Our target is the phage tail tube protein, TTP, from Morganellaceae.

Here is its sequence: MAYNIPNGSRVYIANKYGDEIKITSASNAEEVVLMVESATGIAKGDIVHVSSGWKKASGAYRVKAVTEKNITLEGLDTTDKNTFPVGGGAGSLKKVLAWEVMPQVMTLSTEGGE

And here is the minibinder we start from: DDSHLSPKELIEKFYNEADSIIKELSKRTGEEISYYVEGKSTFKELAKNKKILRLYLRQRIKNLRKFLRKLYPAAYNQ

Folding the sequences together gives this model.
Amino acid sequence: MAYNIPNGSRVYIANKYGDEIKITSASNAEEVVLMVESATGIAKGDIVHVSSGWKKASGAYRVKAVTEKNITLEGLDTTDKNTFPVGGGAGSLKKVLAWEVMPQVMTLSTEGGE
Amino acid sequence: DDSHLSPKELIEKFYNEADSIIKELSKRTGEEISYYVEGKSTFKELAKNKKILRLYLRQRIKNLRKFLRKLYPAAYNQ
Repeated sequence: MAYNIPNGSRVYIANKYGDEIKITSASNAEEVVLMVESATGIAKGDIVHVSSGWKKASGAYRVKAVTEKNITLEGLDTTDKNTFPVGGGAGSLKKVLAWEVMPQVMTLSTEGGE
Repeated sequence: DDSHLSPKELIEKFYNEADSIIKELSKRTGEEISYYVEGKSTFKELAKNKKILRLYLRQRIKNLRKFLRKLYPAAYNQ
């Protein structure tokens, strides 16, 4: 039996990056803001790989907004200070330059079961 | 066994498992490897039927392992 999957979910795998940019601090906010010395080379819509002192914040994120020294990430809420202790969000980030796209699952089959 | 988990817990388990797979590969290759998931609304739609969500997430993990073997064959030749 096959089940049709709603379209729209993709997974990107990447290992090619631009230069590392130091994160001097990170906000506790519903949409985290990363403070950097210079956001040159980073644009809205880019994917960045973040290495954070907050382990739960490390990973890849789409850039929602950029100013000269601030980068706002899409989809990372850092308001829980038990998970994201104040002052712990320093680290680094780098722009993802290229990625591979994993094929989407369009249908499910029970034949290849567990 | 994850049959008792809520849809939210199933999705969290998927992200934790995917993260573990990527971290292990990073250790084997010495490379920092990123994964990014776009279109999270698919998970929300599938969560309306927990059995379908479980099958989908299991298939996503199987596909991730297969895809990474294709991208990094030296890390998986044992």

Every structure and binding effect we will discuss comes from computation, and none has been measured.

## Round 1: L46V and L64Y

We begin with two mutations, L46V and L64Y. In the starting design, our first template, these helical leucines rest against the target's I5 and M102, respectively.

The variant is a poorer predicted binder, so we keep the template. Both new side chains retain their partners, but elsewhere the binder loses its contacts with target V105 and a hydrogen bond to target N15, while gaining others. Perhaps the altered side-chain sizes shift how the helices sit.

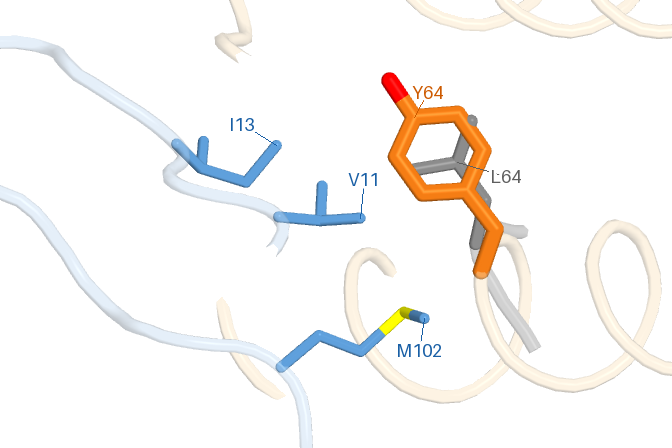
Here is L64Y, with the old side chain in gray, the new one in orange, and target V11, I13 and M102 in blue. Only one of the repeated predictions is pictured each time, with dashes for its possible hydrogen bonds; the discussion ignores those that don't recur across predictions.

## Round 2: I33L and E38K

Next come I33L and E38K. Binder I33, in a loop, only grazes the target. Binder E38, on the strand, pairs its backbone with target R10, hydrogen-bonds to target Y12 and forms a salt bridge with target R62.

The pair is predicted to be tolerated, with no real gain, and the template stays. The leucine now touches target N15. The lysine keeps the backbone pairing and lies against Y12, but loses both polar side-chain interactions. A new salt bridge between binder K51 and target E114 may help compensate.

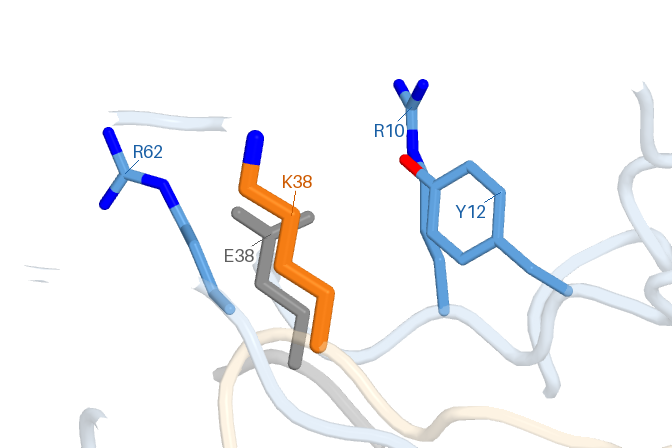
We see E38K with target R10, Y12 and R62.

## Round 3: Y56M and L68E

Now consider Y56M and L68E, both on the binder's third helix. The tyrosine touches target I5 and V105, and the leucine touches target I13.

This design is predicted to bind far more weakly, and we drop it. It cannot be placed reliably on the target, so we have no new contacts to inspect. Putting a charge against an isoleucine could be costly, as could losing the aromatic ring.

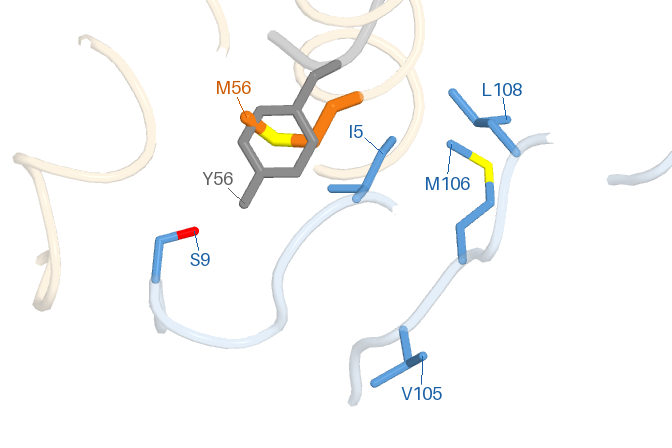
This is Y56M with target I5, S9, V105, M106 and L108.

## Round 4: L46A

What about L46A alone? This leucine, on the binder's second helix, leans on target I5.

The mutation is predicted to be damaging, and the leucine stays. Alanine makes no lasting contact with the target, and binder Q59 also loses target V105. A methyl group is probably too short to reach I5.

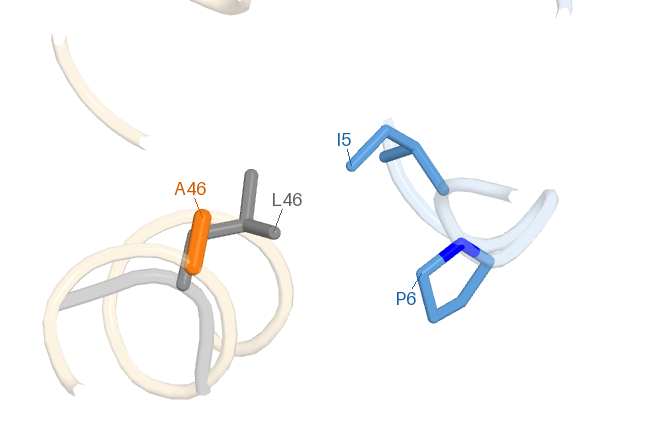
L46A appears beside target I5 and P6.

## Round 5: L68V

L68V shortens another binder leucine, the one lying against target I13.

Predicted binding is about the same, so the template is unchanged. Valine only brushes I13, which suggests that a close fit here is dispensable. If this position contributed to the loss in round 3, glutamate's charge is a likelier cause than the missing leucine contact.

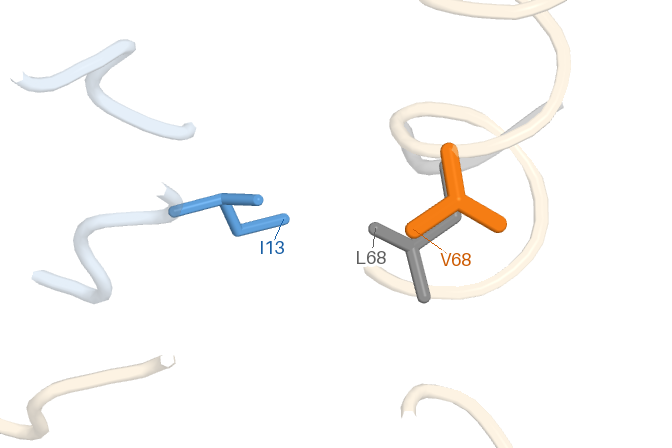
Here we have L68V and target I13.

## Round 6: Y72F

Y72F removes the hydroxyl from a binder loop tyrosine that hydrogen-bonds to target N15.

The change is predicted to be tolerated, though it is not carried forward. Phenylalanine cannot make that bond and only skims target I13 and N15. Apparently the bond adds little by itself, perhaps because water can replace it.

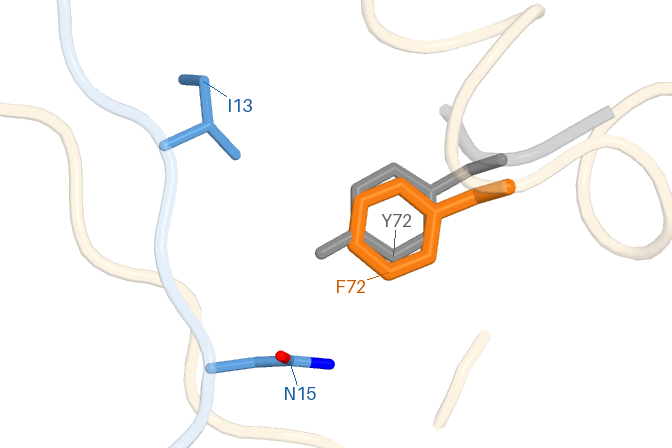
Y72F is drawn with target I13 and N15.

## Round 7: T42L and I52M

This round combines T42L and I52M. The threonine, on the binder's second helix, meets target S9, while the isoleucine, on the third, meets target Y3.

We get a comparable predicted binder and keep the template. Methionine still reaches Y3, and the leucine turns to target I5 and P6, while binder L46 loses I5. It looks as though contacts are traded with no net benefit.

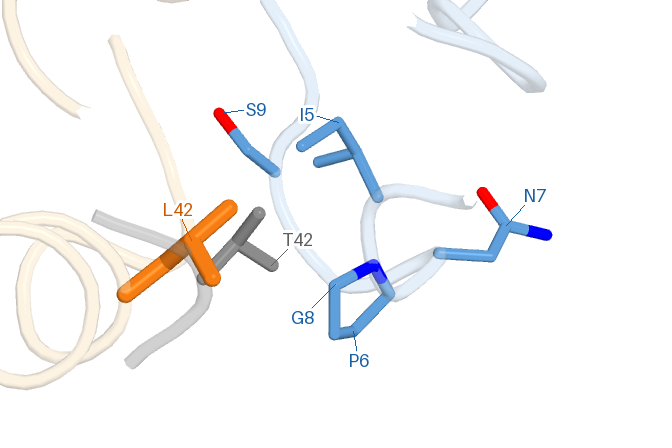
We see T42L alongside target I5, P6, N7, G8 and S9.

## Round 8: E32R

E32R reverses a charge in a binder loop. The glutamate hydrogen-bonds to target H49 and S51 and, through a backbone bond, to Y17. It also forms a salt bridge with target K94, although the target's negative E20 is close.

Arginine gives a poorer predicted binder and is set aside. It preserves the hydrogen bonds and adds contact with Y17, but it places a positive charge beside K94. Turning that attraction into repulsion is the likely cost.

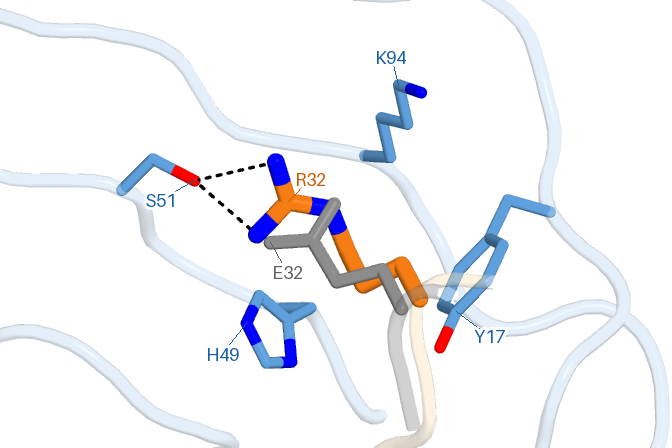
This is E32R with target Y17, H49, S51 and K94.

## Round 9: E32L and T42V

Now we have E32L with T42V. Recall that the glutamate engages target Y17, H49, S51 and K94, and the threonine touches target S9.

Together they are predicted to be advantageous, and this becomes our template. The leucine gives up the salt bridge and the bonds to H49 and S51, but nestles against Y17 and H49 with the backbone bond intact. Valine still meets S9. A neutral side chain may suit a spot with two rings and charges of both signs nearby, though we cannot separate its effect from the valine's.

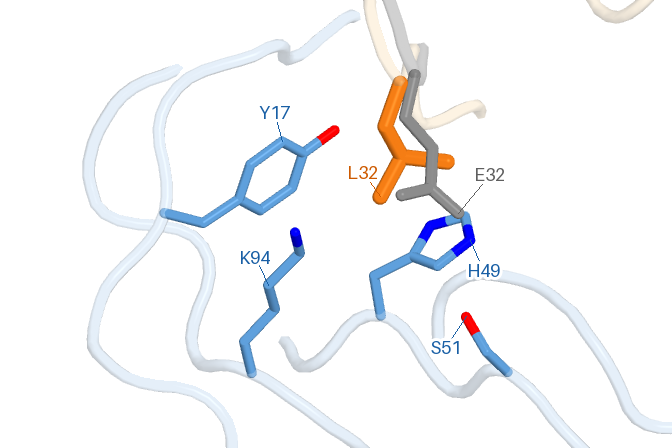
E32L is shown among target Y17, H49, S51 and K94.

## Round 10: E31Q and Y36M

Take E31Q and Y36M. The loop glutamate hydrogen-bonds to target N15. The strand tyrosine pairs its backbone with target Y12 and sits in a patch made by the target's Y12, I47, A60, Y61 and R62.

The variant is predicted to bind more tightly, so both mutations join the template. Each new residue keeps the same partners, so the contacts do not explain the gain. Flexible methionine might fit the patch more comfortably, or removing the loop's charge at position 31 might help.

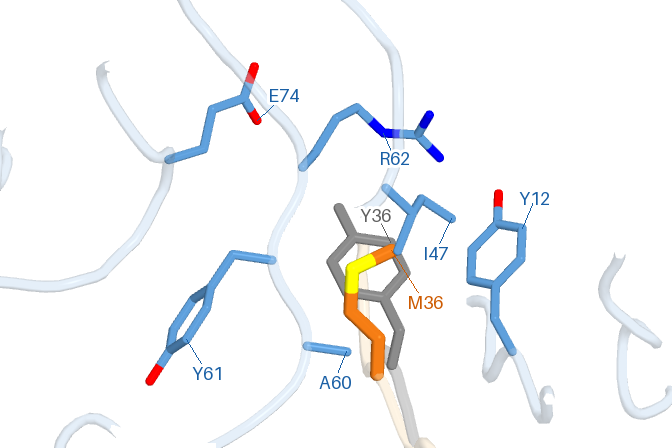
Here is Y36M with target Y12, I47, A60, Y61, R62 and E74.

## Round 11: I52V

I52V trims one carbon from the binder side chain that touches target Y3.

Predicted binding hardly moves, and we keep isoleucine. Valine still reaches Y3, and binder Y56 picks up target L108. Together with the methionine in round 7, this suggests some freedom in the size of the hydrophobic group here.

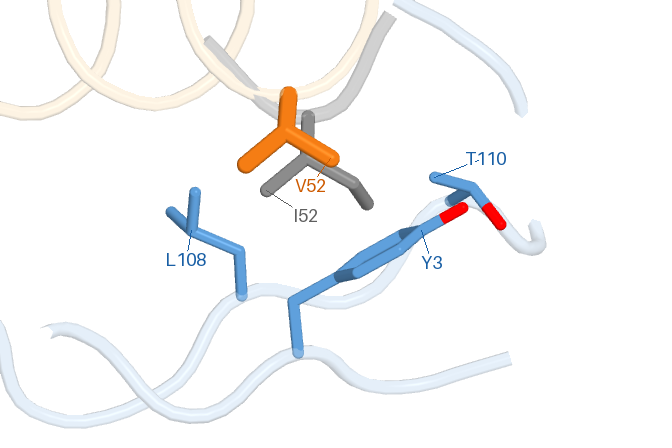
I52V appears with target Y3, L108 and T110.

## Round 12: E38L and Y72V

Our next pair is E38L and Y72V. In this template, the glutamate has backbone bonds to target S9 and R10, a hydrogen bond to Y12 and the salt bridge with R62. The tyrosine bonds to and rests against target N15.

The result is a far poorer predicted binder, which we discard. Leucine retains only the R10 pairing and nonpolar contact with Y12, and valine has no stable partner. The binder's third helix also loses contacts with target E100, V101 and M102. Losing the glutamate's polar interactions plausibly matters, but the valine may share responsibility.

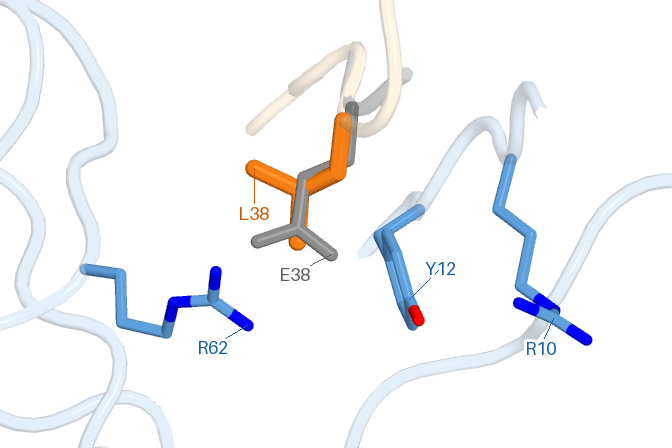
We see E38L beside target R10, Y12 and R62.

## Round 13: Q31W and I52S

Here Q31W replaces the glutamine that hydrogen-bonds to target N15, and I52S replaces the isoleucine against target Y3.

The combination is predicted to be damaging, and the template stands. Tryptophan lies against N15 without bonding to it, and binder Y72 loses its N15 bond too. Serine leaves Y3 and only grazes target L108. Either the lost hydrogen bonds or the lost hydrophobic contact could account for this.

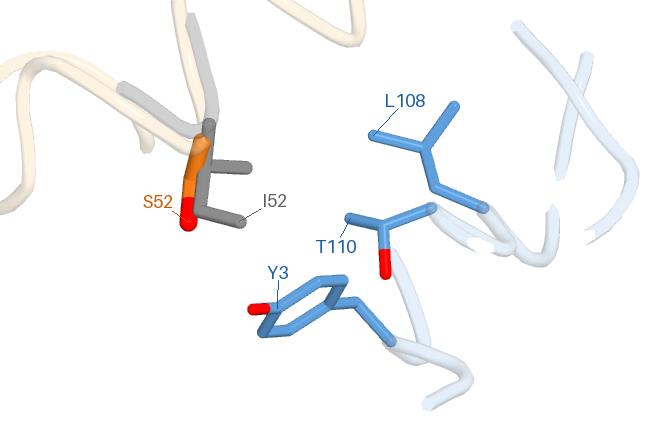
This is I52S with target Y3, L108 and T110.

## Round 14: E38I and V42P

Now consider E38I and V42P. The glutamate engages target S9, R10, Y12 and R62, and the valine touches target S9 from the second helix.

This variant is predicted to bind much more weakly, so neither mutation is kept. Isoleucine holds the R10 pairing and touches Y12 and R62, but cannot form the side-chain hydrogen bond or salt bridge. Proline moves to target I5, and binder R60 loses its bond to S9. The missing carboxylate and proline's tendency to disturb helices are both reasonable suspects.

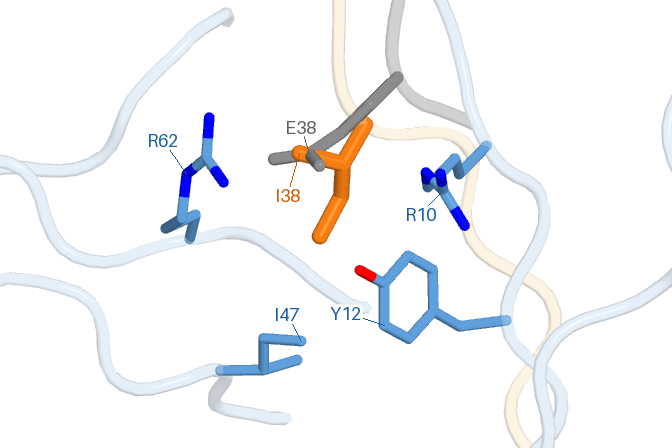
E38I is drawn with target R10, Y12, I47 and R62.

## Round 15: V37I

V37I adds one carbon to a binder strand residue that makes only glancing contact with target S9, R10 and V11.

It gives a poorer predicted binder, and valine stays. Isoleucine does settle against V11, but the neighboring binder E38 loses its backbone bond to S9. The extra bulk may nudge the strand out of position, though the contacts alone do not establish that.

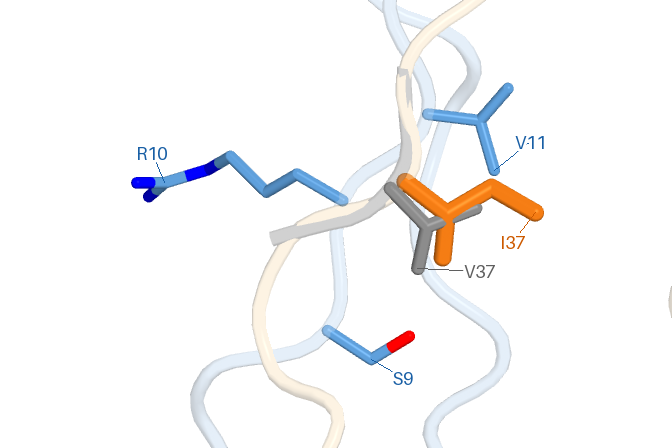
Here we have V37I with target S9, R10 and V11.

## Round 16: N63D

N63D puts a negative charge on the binder's third helix, where asparagine touches target M102.

The mutation is predicted to be advantageous and enters the template. Aspartate keeps the M102 contact, and the differences appear elsewhere. Binder Y56 gains hydrogen bonds to target S9, and binder V42 reaches target G8. Binder Q59 loses target V105, and E38's backbone bond to S9 goes again, so that bond seems dispensable. The benefit may be indirect, through a small shift in how the helix sits.

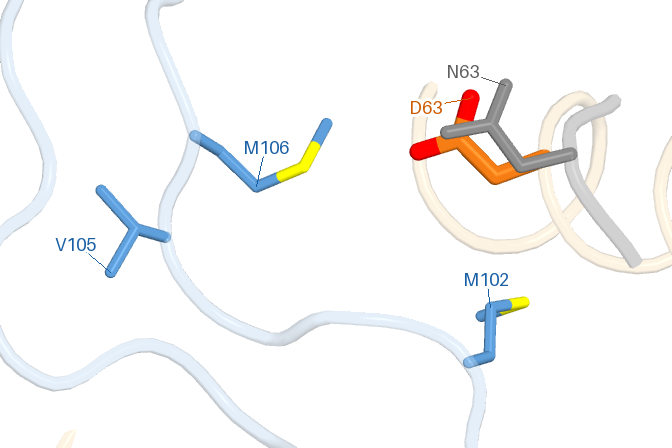
N63D appears beside target M102, V105 and M106.

## Round 17: Y56K

Y56K changes the binder tyrosine that now lies against target I5 and L108 and hydrogen-bonds to target S9.

With lysine, the design is predicted to bind more weakly, so we retain tyrosine. Lysine merely skirts target M106, T107 and L108, while binder V42 loses S9 and binder Q59 loses L108. A flexible, charged chain probably cannot replace a ring that offers both a broad surface and a hydroxyl.

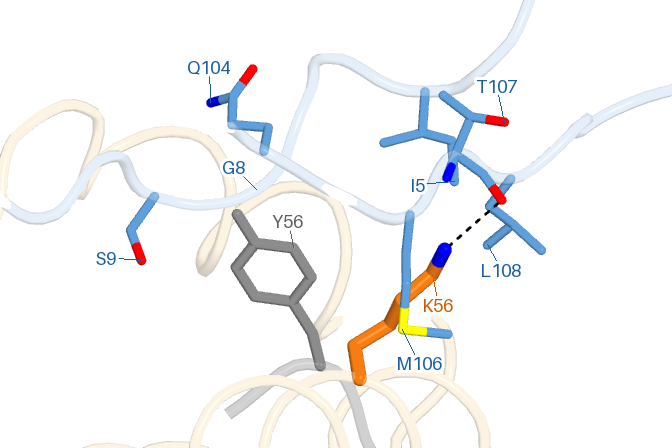
We see Y56K with target residues including I5, S9, M106, T107 and L108.

## Round 18: L32E and E38L

This round pairs L32E with E38L. The loop leucine rests on target Y17 and H49, and the strand glutamate bonds to target R10, Y12 and R62.

The pair is predicted to be severely damaging and is not adopted. Binder position 32 regains its bonds to target H49, S51 and K94, along with the nearby like charge of target E20. Position 38 loses its side-chain hydrogen bond and salt bridge, and binder Q31, S34 and M36 each lose an interaction. The two mutations may unsettle this whole stretch, but we cannot divide the cost between them.

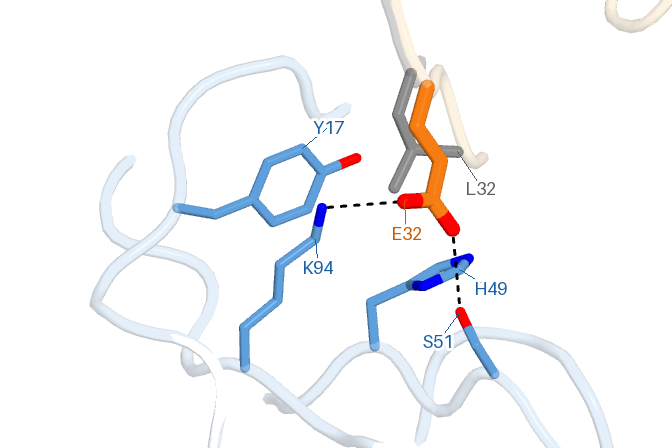
This is L32E with target Y17, H49, S51 and K94.

## What the predictions favor

The best design overall is the template from round 16. It carries E31Q, E32L, Y36M, T42V and N63D, and it is a far better predicted binder than the one we started with.

Here is its sequence: DDSHLSPKELIEKFYNEADSIIKELSKRTGQLISYMVEGKSVFKELAKNKKILRLYLRQRIKDLRKFLRKLYPAAYNQ

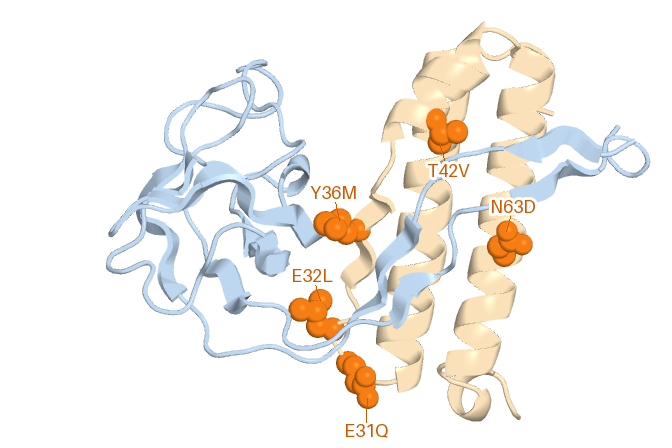
The whole final complex is shown with the target in pale blue, the binder in pale orange, and the side chains that differ from the start as orange spheres.

So what does this target want? The predictions favor a binder strand whose positions 34, 36 and 38 pair with the backbone of target A14, Y12 and R10. Position 36 suits a hydrophobic side chain against the patch around target I47. At 38, glutamate is the safest choice for target Y12 and R62. Every variant with leucine or isoleucine there fares far worse, although each carries a second mutation, and one with lysine is tolerated. In the preceding loop, the favored pairs supply neutral residues: glutamine at 31 for target N15, and leucine at 32 for target Y17 and H49.

On the binder's helices, the predictions favor valine at 42 alongside that leucine, a leucine at 46 to reach target I5, a hydrophobic residue at 52 for target Y3, tyrosine at 56 and aspartate at 63. Binder L64, F67, L68 and L71 cover the surface around target I13 and M102, with some latitude at 68 and at nearby 72.

They argue against arginine at 32, extra bulk at 37, alanine at 46 and lysine at 56. Proline at 42, serine at 52 and glutamate at 68 also call for caution, though we see those only in pairs.